# Tuning a nanobody against an anti-anti-sigma factor

The nanobody covered a patch of an anti-anti-sigma factor from Nonomuraea, formed by two helices and the adjoining loops. This surface mixed hydrophobic side chains with charged ones and a stretch of exposed backbone.

Target sequence: MTSYGDSPASTPEPGSCEYVVAVLYLDDHLRITYTPRPSSAAVRLIGELDAANHRAAADTLRRAGRDDDPLVIDCEHLDFVDVAGLRMLIDLCRDGRARIANPPAQLLRLLHLVGLALP

Starting nanobody: QLQLVESGGGLVQAGGSMRLSCAASGSISSAVMGWHRQAPGKQRELVAAILSDIAVADDSVKGRFTISRDNTKNTVYLQMNSLKVEDTAVYYCARLSLSLRSGLDYWGQGTQVTVSS

This is the structural model for those sequences.
Amino acid sequence: MTSYGDSPASTPEPGSCEYVVAVLYLDDHLRITYTPRPSSAAVRLIGELDAANHRAAADTLRRAGRDDDPLVIDCEHLDFVDVAGLRMLIDLCRDGRARIANPPAQLLRLLHLVGLALP
Amino acid sequence: QLQLVESGGGLVQAGGSMRLSCAASGSISSAVMGWHRQAPGKQRELVAAILSDIAVADDSVKGRFTISRDNTKNTVYLQMNSLKVEDTAVYYCARLSLSLRSGLDYWGQGTQVTVSS
């Protein structure tokens, strides 16, 4: 869970400084926020995607991307991803339901290694 | 601290086969594991990688090399078939960092594979 200063974990208010409309998922390690865009919905993954939360994160992302347009998943603030999380992200992208935005360099490397099986 | 120990290298005739092993001191079932190689005067390059049930190989070795793992033995394998002289290199086992900010990969000491014509 990423938080600013020494404050307790809290859900940001909609419309603060990042065009956040909703918090779709929150636990001690991961926050998923929703930001509508003109052409497609965007979500942001903040913190750690791990074995404890990857199923809930997948369900959250699948619900957020129910329209025909691919969901944009912003990973700029993703700090950790385990194997199950990597696989979930790859599967969503291969299915055409999502596109990764702003991946950290190590995430690109891991996705490239595992995604060599991309069609 | 995770330790990786490669074995199984040595001298082999071109066209031959060899299997490398990488024993890990801890669980690898949730890890991204890879084999890399470094030939003299060249940069270390990815050969194959495995995560859970997905195994991939670089185009230069696809169809000839297969990565696999045995989670009960914490061991990763590289089966190398139809070996060519250009496959001569030191082969390294690696566990790749899952931290996206400042993680370090873990590397074995390497095992030499020499393919003679």

All structures and outcomes here were predicted by a model, not measured in an experiment. Each mutant was built from, and compared with, the current lead, meaning the best design up to that point. Residues belong to the nanobody unless marked as the target's, and numbering runs sequentially along each chain.

## CDR3 between a target loop and helix

The first mutant combined L98W and R101Y in CDR3, the third binding loop. L98 had rested on target F80 and D82 and shared a backbone hydrogen bond with target V81, while R101 had formed a salt bridge with target D79. The predicted binding call was a large loss, so the starting design remained the current lead. The mutant could not be placed reliably on the target, leaving no contacts to explain the result.

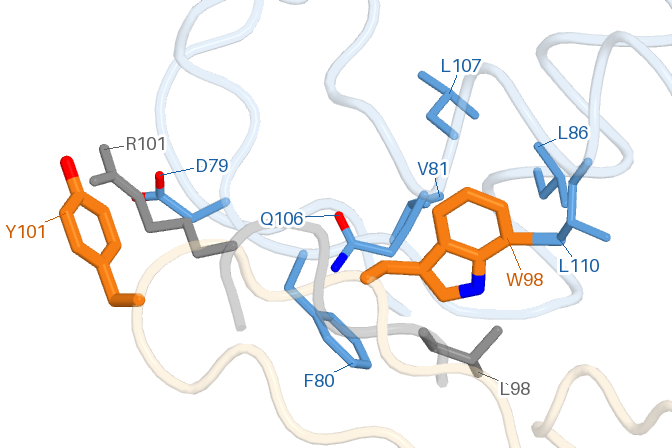
L98W and R101Y near target D79, F80 and V81, with old side chains in gray, new ones in orange and target residues in blue. Each close-up shows one of several predicted models, with close polar atoms joined by dashes; some don't hold up in repeat predictions, and the text doesn't count them.

L96Y changed a CDR3 leucine that lay against target L110 and L113. Our model estimated that it boosted binding, and the mutant became the current lead. The tyrosine kept both contacts and also reached target R109. An arginine has a hydrocarbon stem beneath its charged tip, and covering it probably extended the packing along this helix.

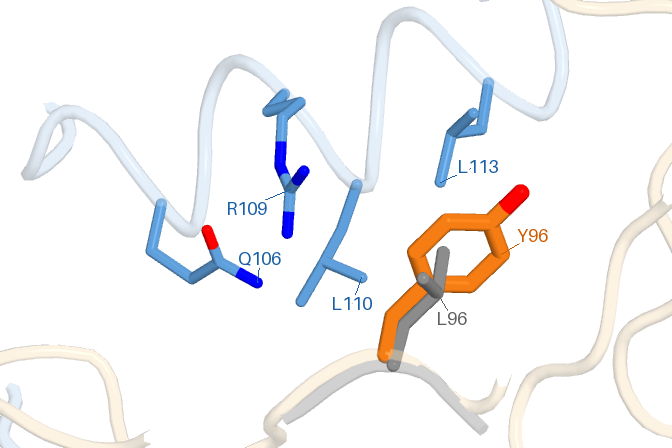
L96Y beside target R109, L110 and L113.

Y96W and L98H replaced that tyrosine, on target R109, L110 and L113, and the leucine on target F80 and D82. With these edits, the predicted hold on the target loosened, and both were dropped. W96 retained only target L113, although H98 touched target F80, V81, V83 and L110 and kept the backbone bond. Poorer coverage of the helix or a polar ring among hydrophobic neighbours could have been responsible.

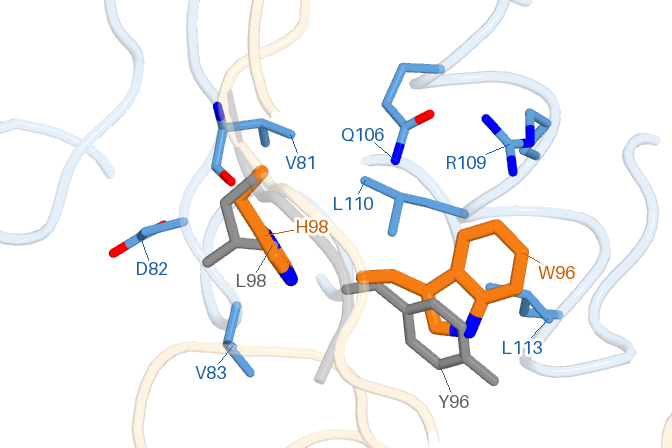
Y96W and L98H among target V81, V83, L110 and L113.

A31G removed a CDR1 methyl group from a residue that grazed target V83, while Y96L restored leucine in place of the ring on target R109, L110 and L113. The computed binding call was a loss, and the current lead stood. G31 still grazed target V83, but L96 touched only target L110, and L51 lost target V114. Undoing the earlier tyrosine edit was the likeliest cause, though glycine may have contributed.

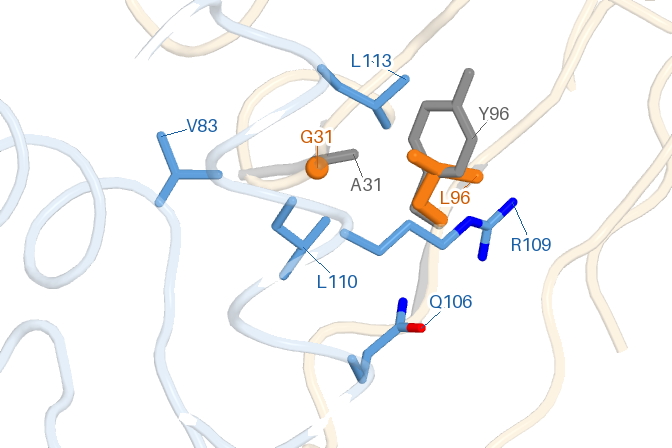
A31G and Y96L with target V83, R109, L110 and L113.

S30N altered a CDR1 serine at the fringe of target V83, and G103P a CDR3 glycine with no lasting target contact. Our model estimated that the pair strengthened binding, and both entered the current lead. N30 stayed peripheral, P103 settled against target Q106, and V32 gained contact with target L110. Proline restricts the backbone and may have steadied the loop, but neither edit was tested alone.

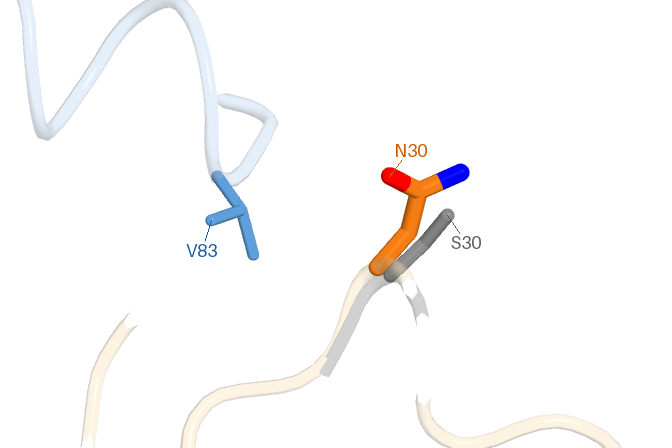
S30N next to target V83.

## The tip and base of CDR3

L100Y changed a leucine nestled among target L78, D79, F80, V81, P104, Q106 and L107, with a backbone hydrogen bond to target D79. The modelled hold loosened greatly, and leucine stayed. Tyrosine touched the same residues, but that backbone bond disappeared, as did the one between L98 and target V81. The larger ring probably pushed the two backbones out of alignment, so the same neighbours did not mean the same fit.

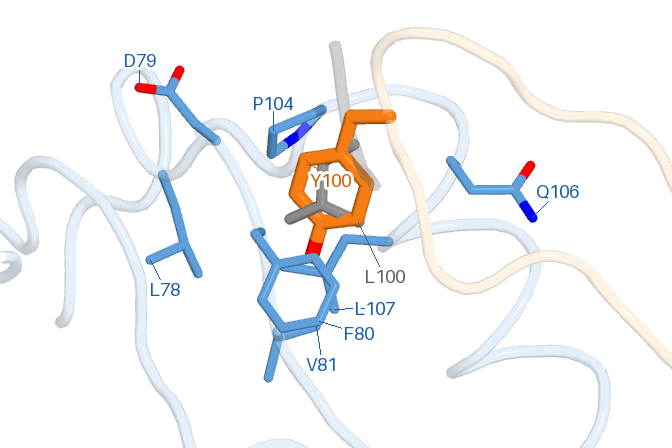
L100Y amid target L78, D79, V81, P104 and L107.

R101G and D105P replaced two charged CDR3 residues. R101 had paired with target D79 and bonded to the backbone of target E76, while D105 had paired with target R109. The predicted call was a loss of binding, and neither edit was kept. Both salt bridges vanished, along with the packing of Y96 on target R109. Lost charge pairing was a plausible cause, although glycine and proline could also have reshaped the loop.

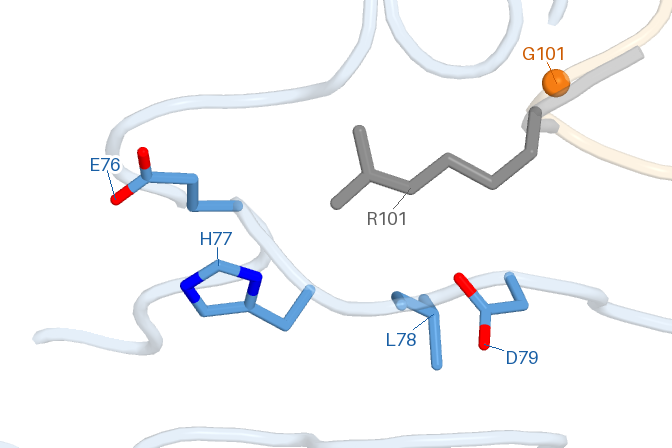
R101G alongside target E76, H77, L78 and D79.

## CDR2 and CDR3 across the two helices

The next mutant joined S52L and V56N in CDR2 with S99N in CDR3. S52 had skimmed target V83 and R87, V56 had leaned on target V114, and S99 had brushed target D79, F80 and Q106. Our model estimated that binding improved, and all three were carried into the current lead. L52 packed against target V83 and R87, while N56 touched target V114 and G115 and hydrogen-bonded to the backbone of target L113. N99 remained marginal. Added hydrophobic packing and an amide suited to the exposed backbone at a helix end may both have helped, though their shares were not separated.

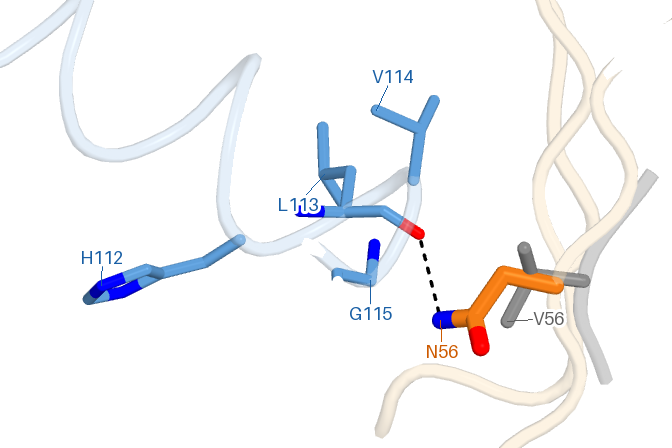
V56N beside target L113, V114 and G115.

D53T replaced a CDR2 aspartate that formed a salt bridge with target R87, and Y96F removed the hydroxyl from the ring on target R109, L110 and L113. The predicted hold was essentially unchanged, so the current lead was retained. T53 hydrogen-bonded to target R87, F96 still covered target R109 and L113, and D105 gained a hydrogen bond to target Q106. The new interactions apparently made up for those given up.

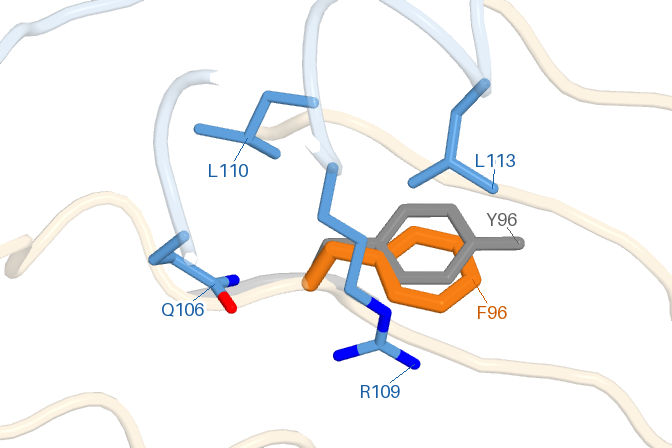
Y96F with target R109, L110 and L113.

A49F enlarged a CDR2 alanine on target L113, and L98N put an amide in place of the leucine on target F80 and D82. The computed binding call was a large loss, and both were discarded. F49 reached target L113 and V114, and N98 kept target F80 and the backbone bond. However, V32, L51 and I54 lost target L110, V114 and I90, respectively. The ring may have displaced its neighbours, and asparagine may have been a poor substitute for hydrophobic leucine.

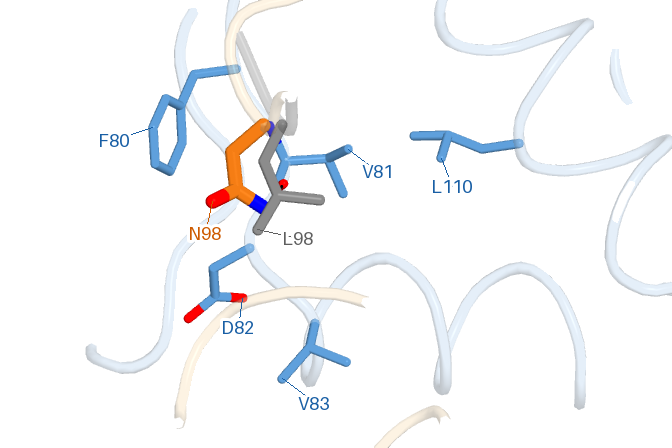
L98N near target F80, V81 and D82.

## Along the target loop around D79

N99R lengthened a CDR3 side chain that had only glancing contact with target D79, F80 and Q106. Our model estimated that binding hardly changed, and N99 stayed. Arginine made the same faint contacts and no salt bridge with target D79. This position probably contributed little, even with an opposite charge nearby.

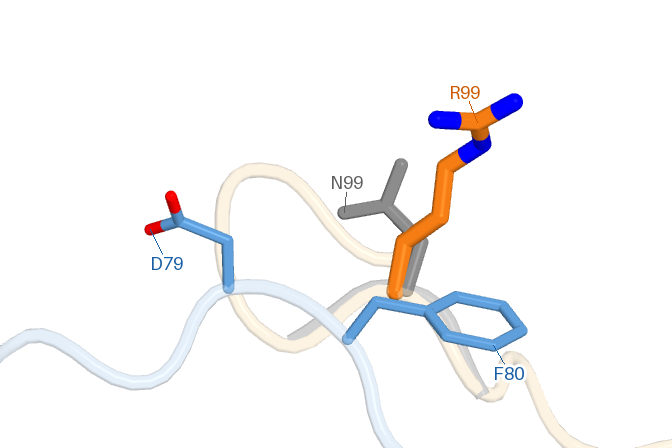
N99R beside target D79 and F80.

A31V, N99P and R101Y changed three lightly engaged residues: A31 near target V83, N99 near target D79, F80 and Q106, and R101, by then only brushing target D79. With these edits, the expected hold loosened sharply, and none was adopted. V31 stayed peripheral, P99 met target F80, and Y101 touched target P104 and bonded to the backbone of target E76. Yet L98 lost its backbone bond to target V81. Proline next door may have distorted that pairing, although the other edits could not be cleared.

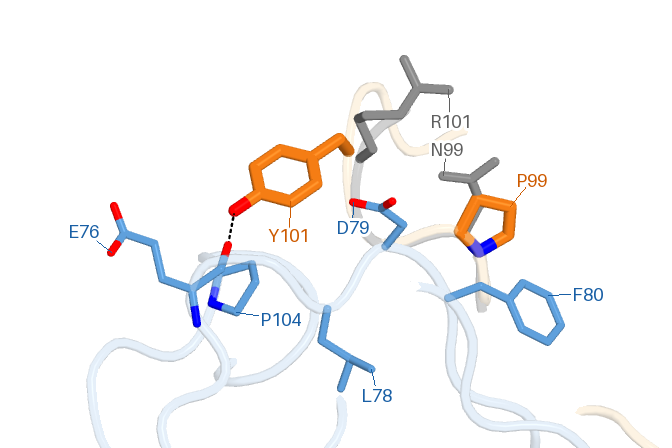
N99P and R101Y with target E76, D79, F80 and P104.

L100W returned to the leucine enclosed by target L78 through V81, P104, Q106 and L107. The predicted call was a large loss of binding, and leucine was retained. Tryptophan kept the backbone bond to target D79 and added a hydrogen bond to the backbone of target L78, but L98 lost both target F80 and its bond to target V81. As with tyrosine, a bulky ring seemed to fit only at the expense of the adjoining loop.

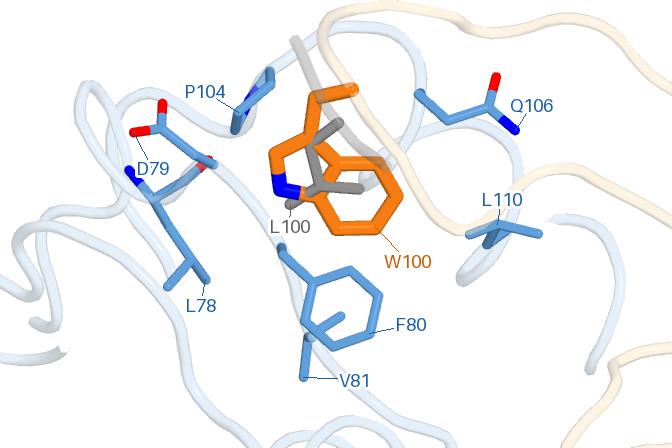
L100W among target L78, D79, F80, V81 and P104.

## The helical face around target R87 and L113

L52D, I54W and Y96W spanned both helices. L52 had covered target V83 and R87, I54 target R87 and I90, and Y96 target R109, L110 and L113. Our model estimated that the combination diminished binding, and it was set aside. D52 gained a salt bridge with target R87, W54 shifted to target I90 and R94, and W96 again held only target L113. The new charge pair apparently did not repay the lost packing.

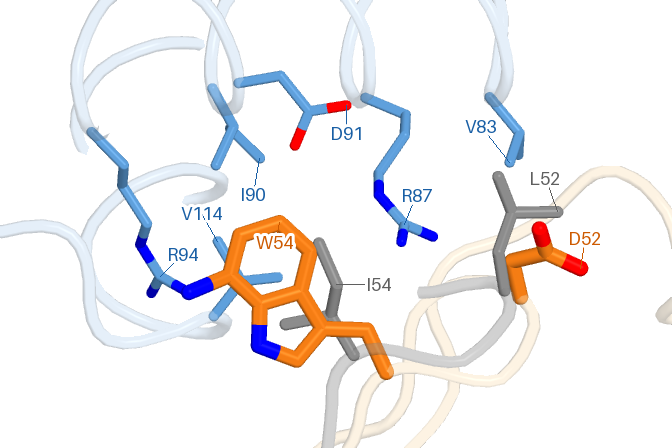
L52D and I54W near target V83, R87, I90 and R94.

A31V and Y96I put branched side chains in place of the alanine bordering target V83 and the tyrosine on target R109, L110 and L113. The modelled hold was about the same, and the current lead stood. V31 remained marginal, I96 kept the tyrosine's partners, and L98 gained target L110. This suggested that reaching target R109 mattered more at position 96 than having an aromatic ring.

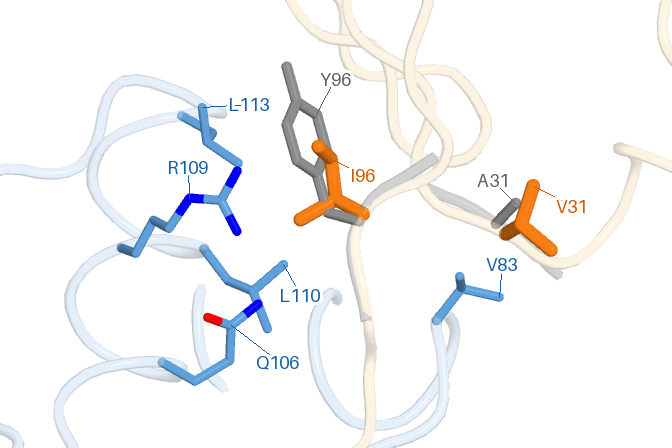
A31V and Y96I with target V83, R109, L110 and L113.

L52N, Y96F and D105L altered the leucine on target V83 and R87, the tyrosine on target R109, L110 and L113, and the aspartate paired with target R109. The computed binding call was a large loss, so none was kept. N52 merely grazed target V83, F96 held only target L113, and L105 found no stable partner. Since phenylalanine had been tolerated in another combination, the missing salt bridge and weaker CDR2 packing were the likelier causes.

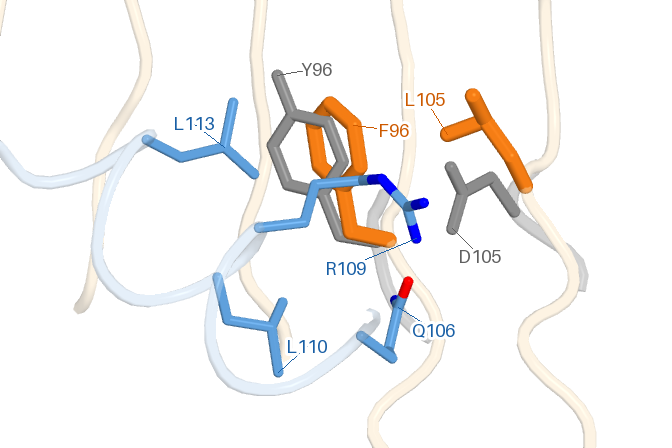
Y96F and D105L beside target Q106, R109 and L113.

A49Y, L51W and I54R enlarged three CDR2 residues. A49 had touched target L113, L51 target V83, L86 and V114, and I54 target R87 and I90. Our model estimated that they weakened binding, and the current lead was unchanged. Both rings gained contacts, and R54 paired with target D91 but sat close to the like-charged target R94. Meanwhile N56 lost target V114 and its bond to target L113, and V32 lost target L110. Crowding and repulsion may have outweighed the additions.

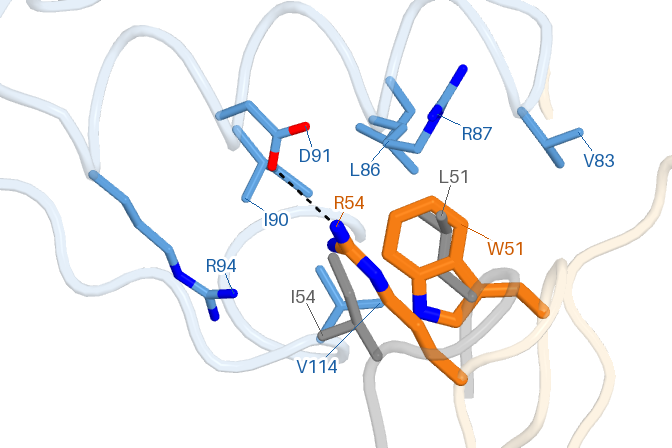
L51W and I54R among target L86, R87, I90, D91 and R94.

## The interface as a whole

The best design carried S30N, S52L, V56N, L96Y, S99N and G103P. It was predicted to bind far better than the starting nanobody, and its interface was modelled with confidence.

Final nanobody: QLQLVESGGGLVQAGGSMRLSCAASGSISNAVMGWHRQAPGKQRELVAAILLDIANADDSVKGRFTISRDNTKNTVYLQMNSLKVEDTAVYYCARYSLNLRSPLDYWGQGTQVTVSS

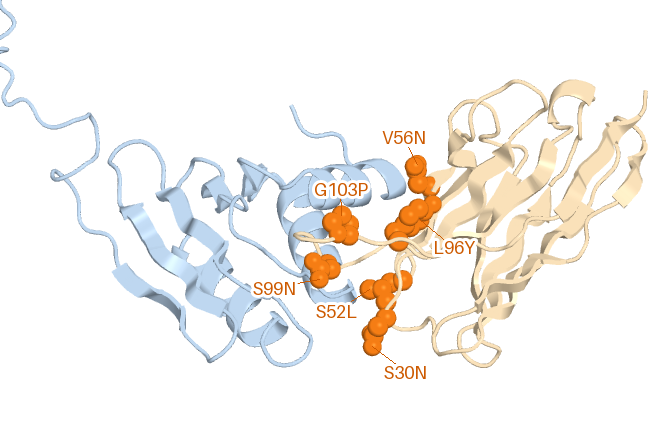
The final complex, with the target in pale blue, the nanobody in pale orange and side chains that differ from the start as orange spheres.

The predictions favored a CDR3 whose backbone paired with target D79 and V81, with leucines at positions 98 and 100 supplying the packing. They also favored a side chain at position 96 that spanned target R109 and L113, as tyrosine did, with D105 supplying an opposite charge nearby. Proline at 103, against target Q106, belonged to a favorable pair of edits.

In CDR2, the preferred design had a small residue at 49, medium hydrophobic side chains at 51, 52 and 54, a charged or hydrogen-bonding partner for target R87 at 53, and an amide at 56 for the helix end. These preferences came from combined edits and were therefore less certain.

The clearest thing to avoid was a large aromatic ring at position 100. Combinations that replaced L98, removed the charge at 105, put tryptophan at 96 or crowded CDR2 with rings were also disfavored. Across these predictions, new contacts seemed to help only when the existing backbone pairing and packing survived.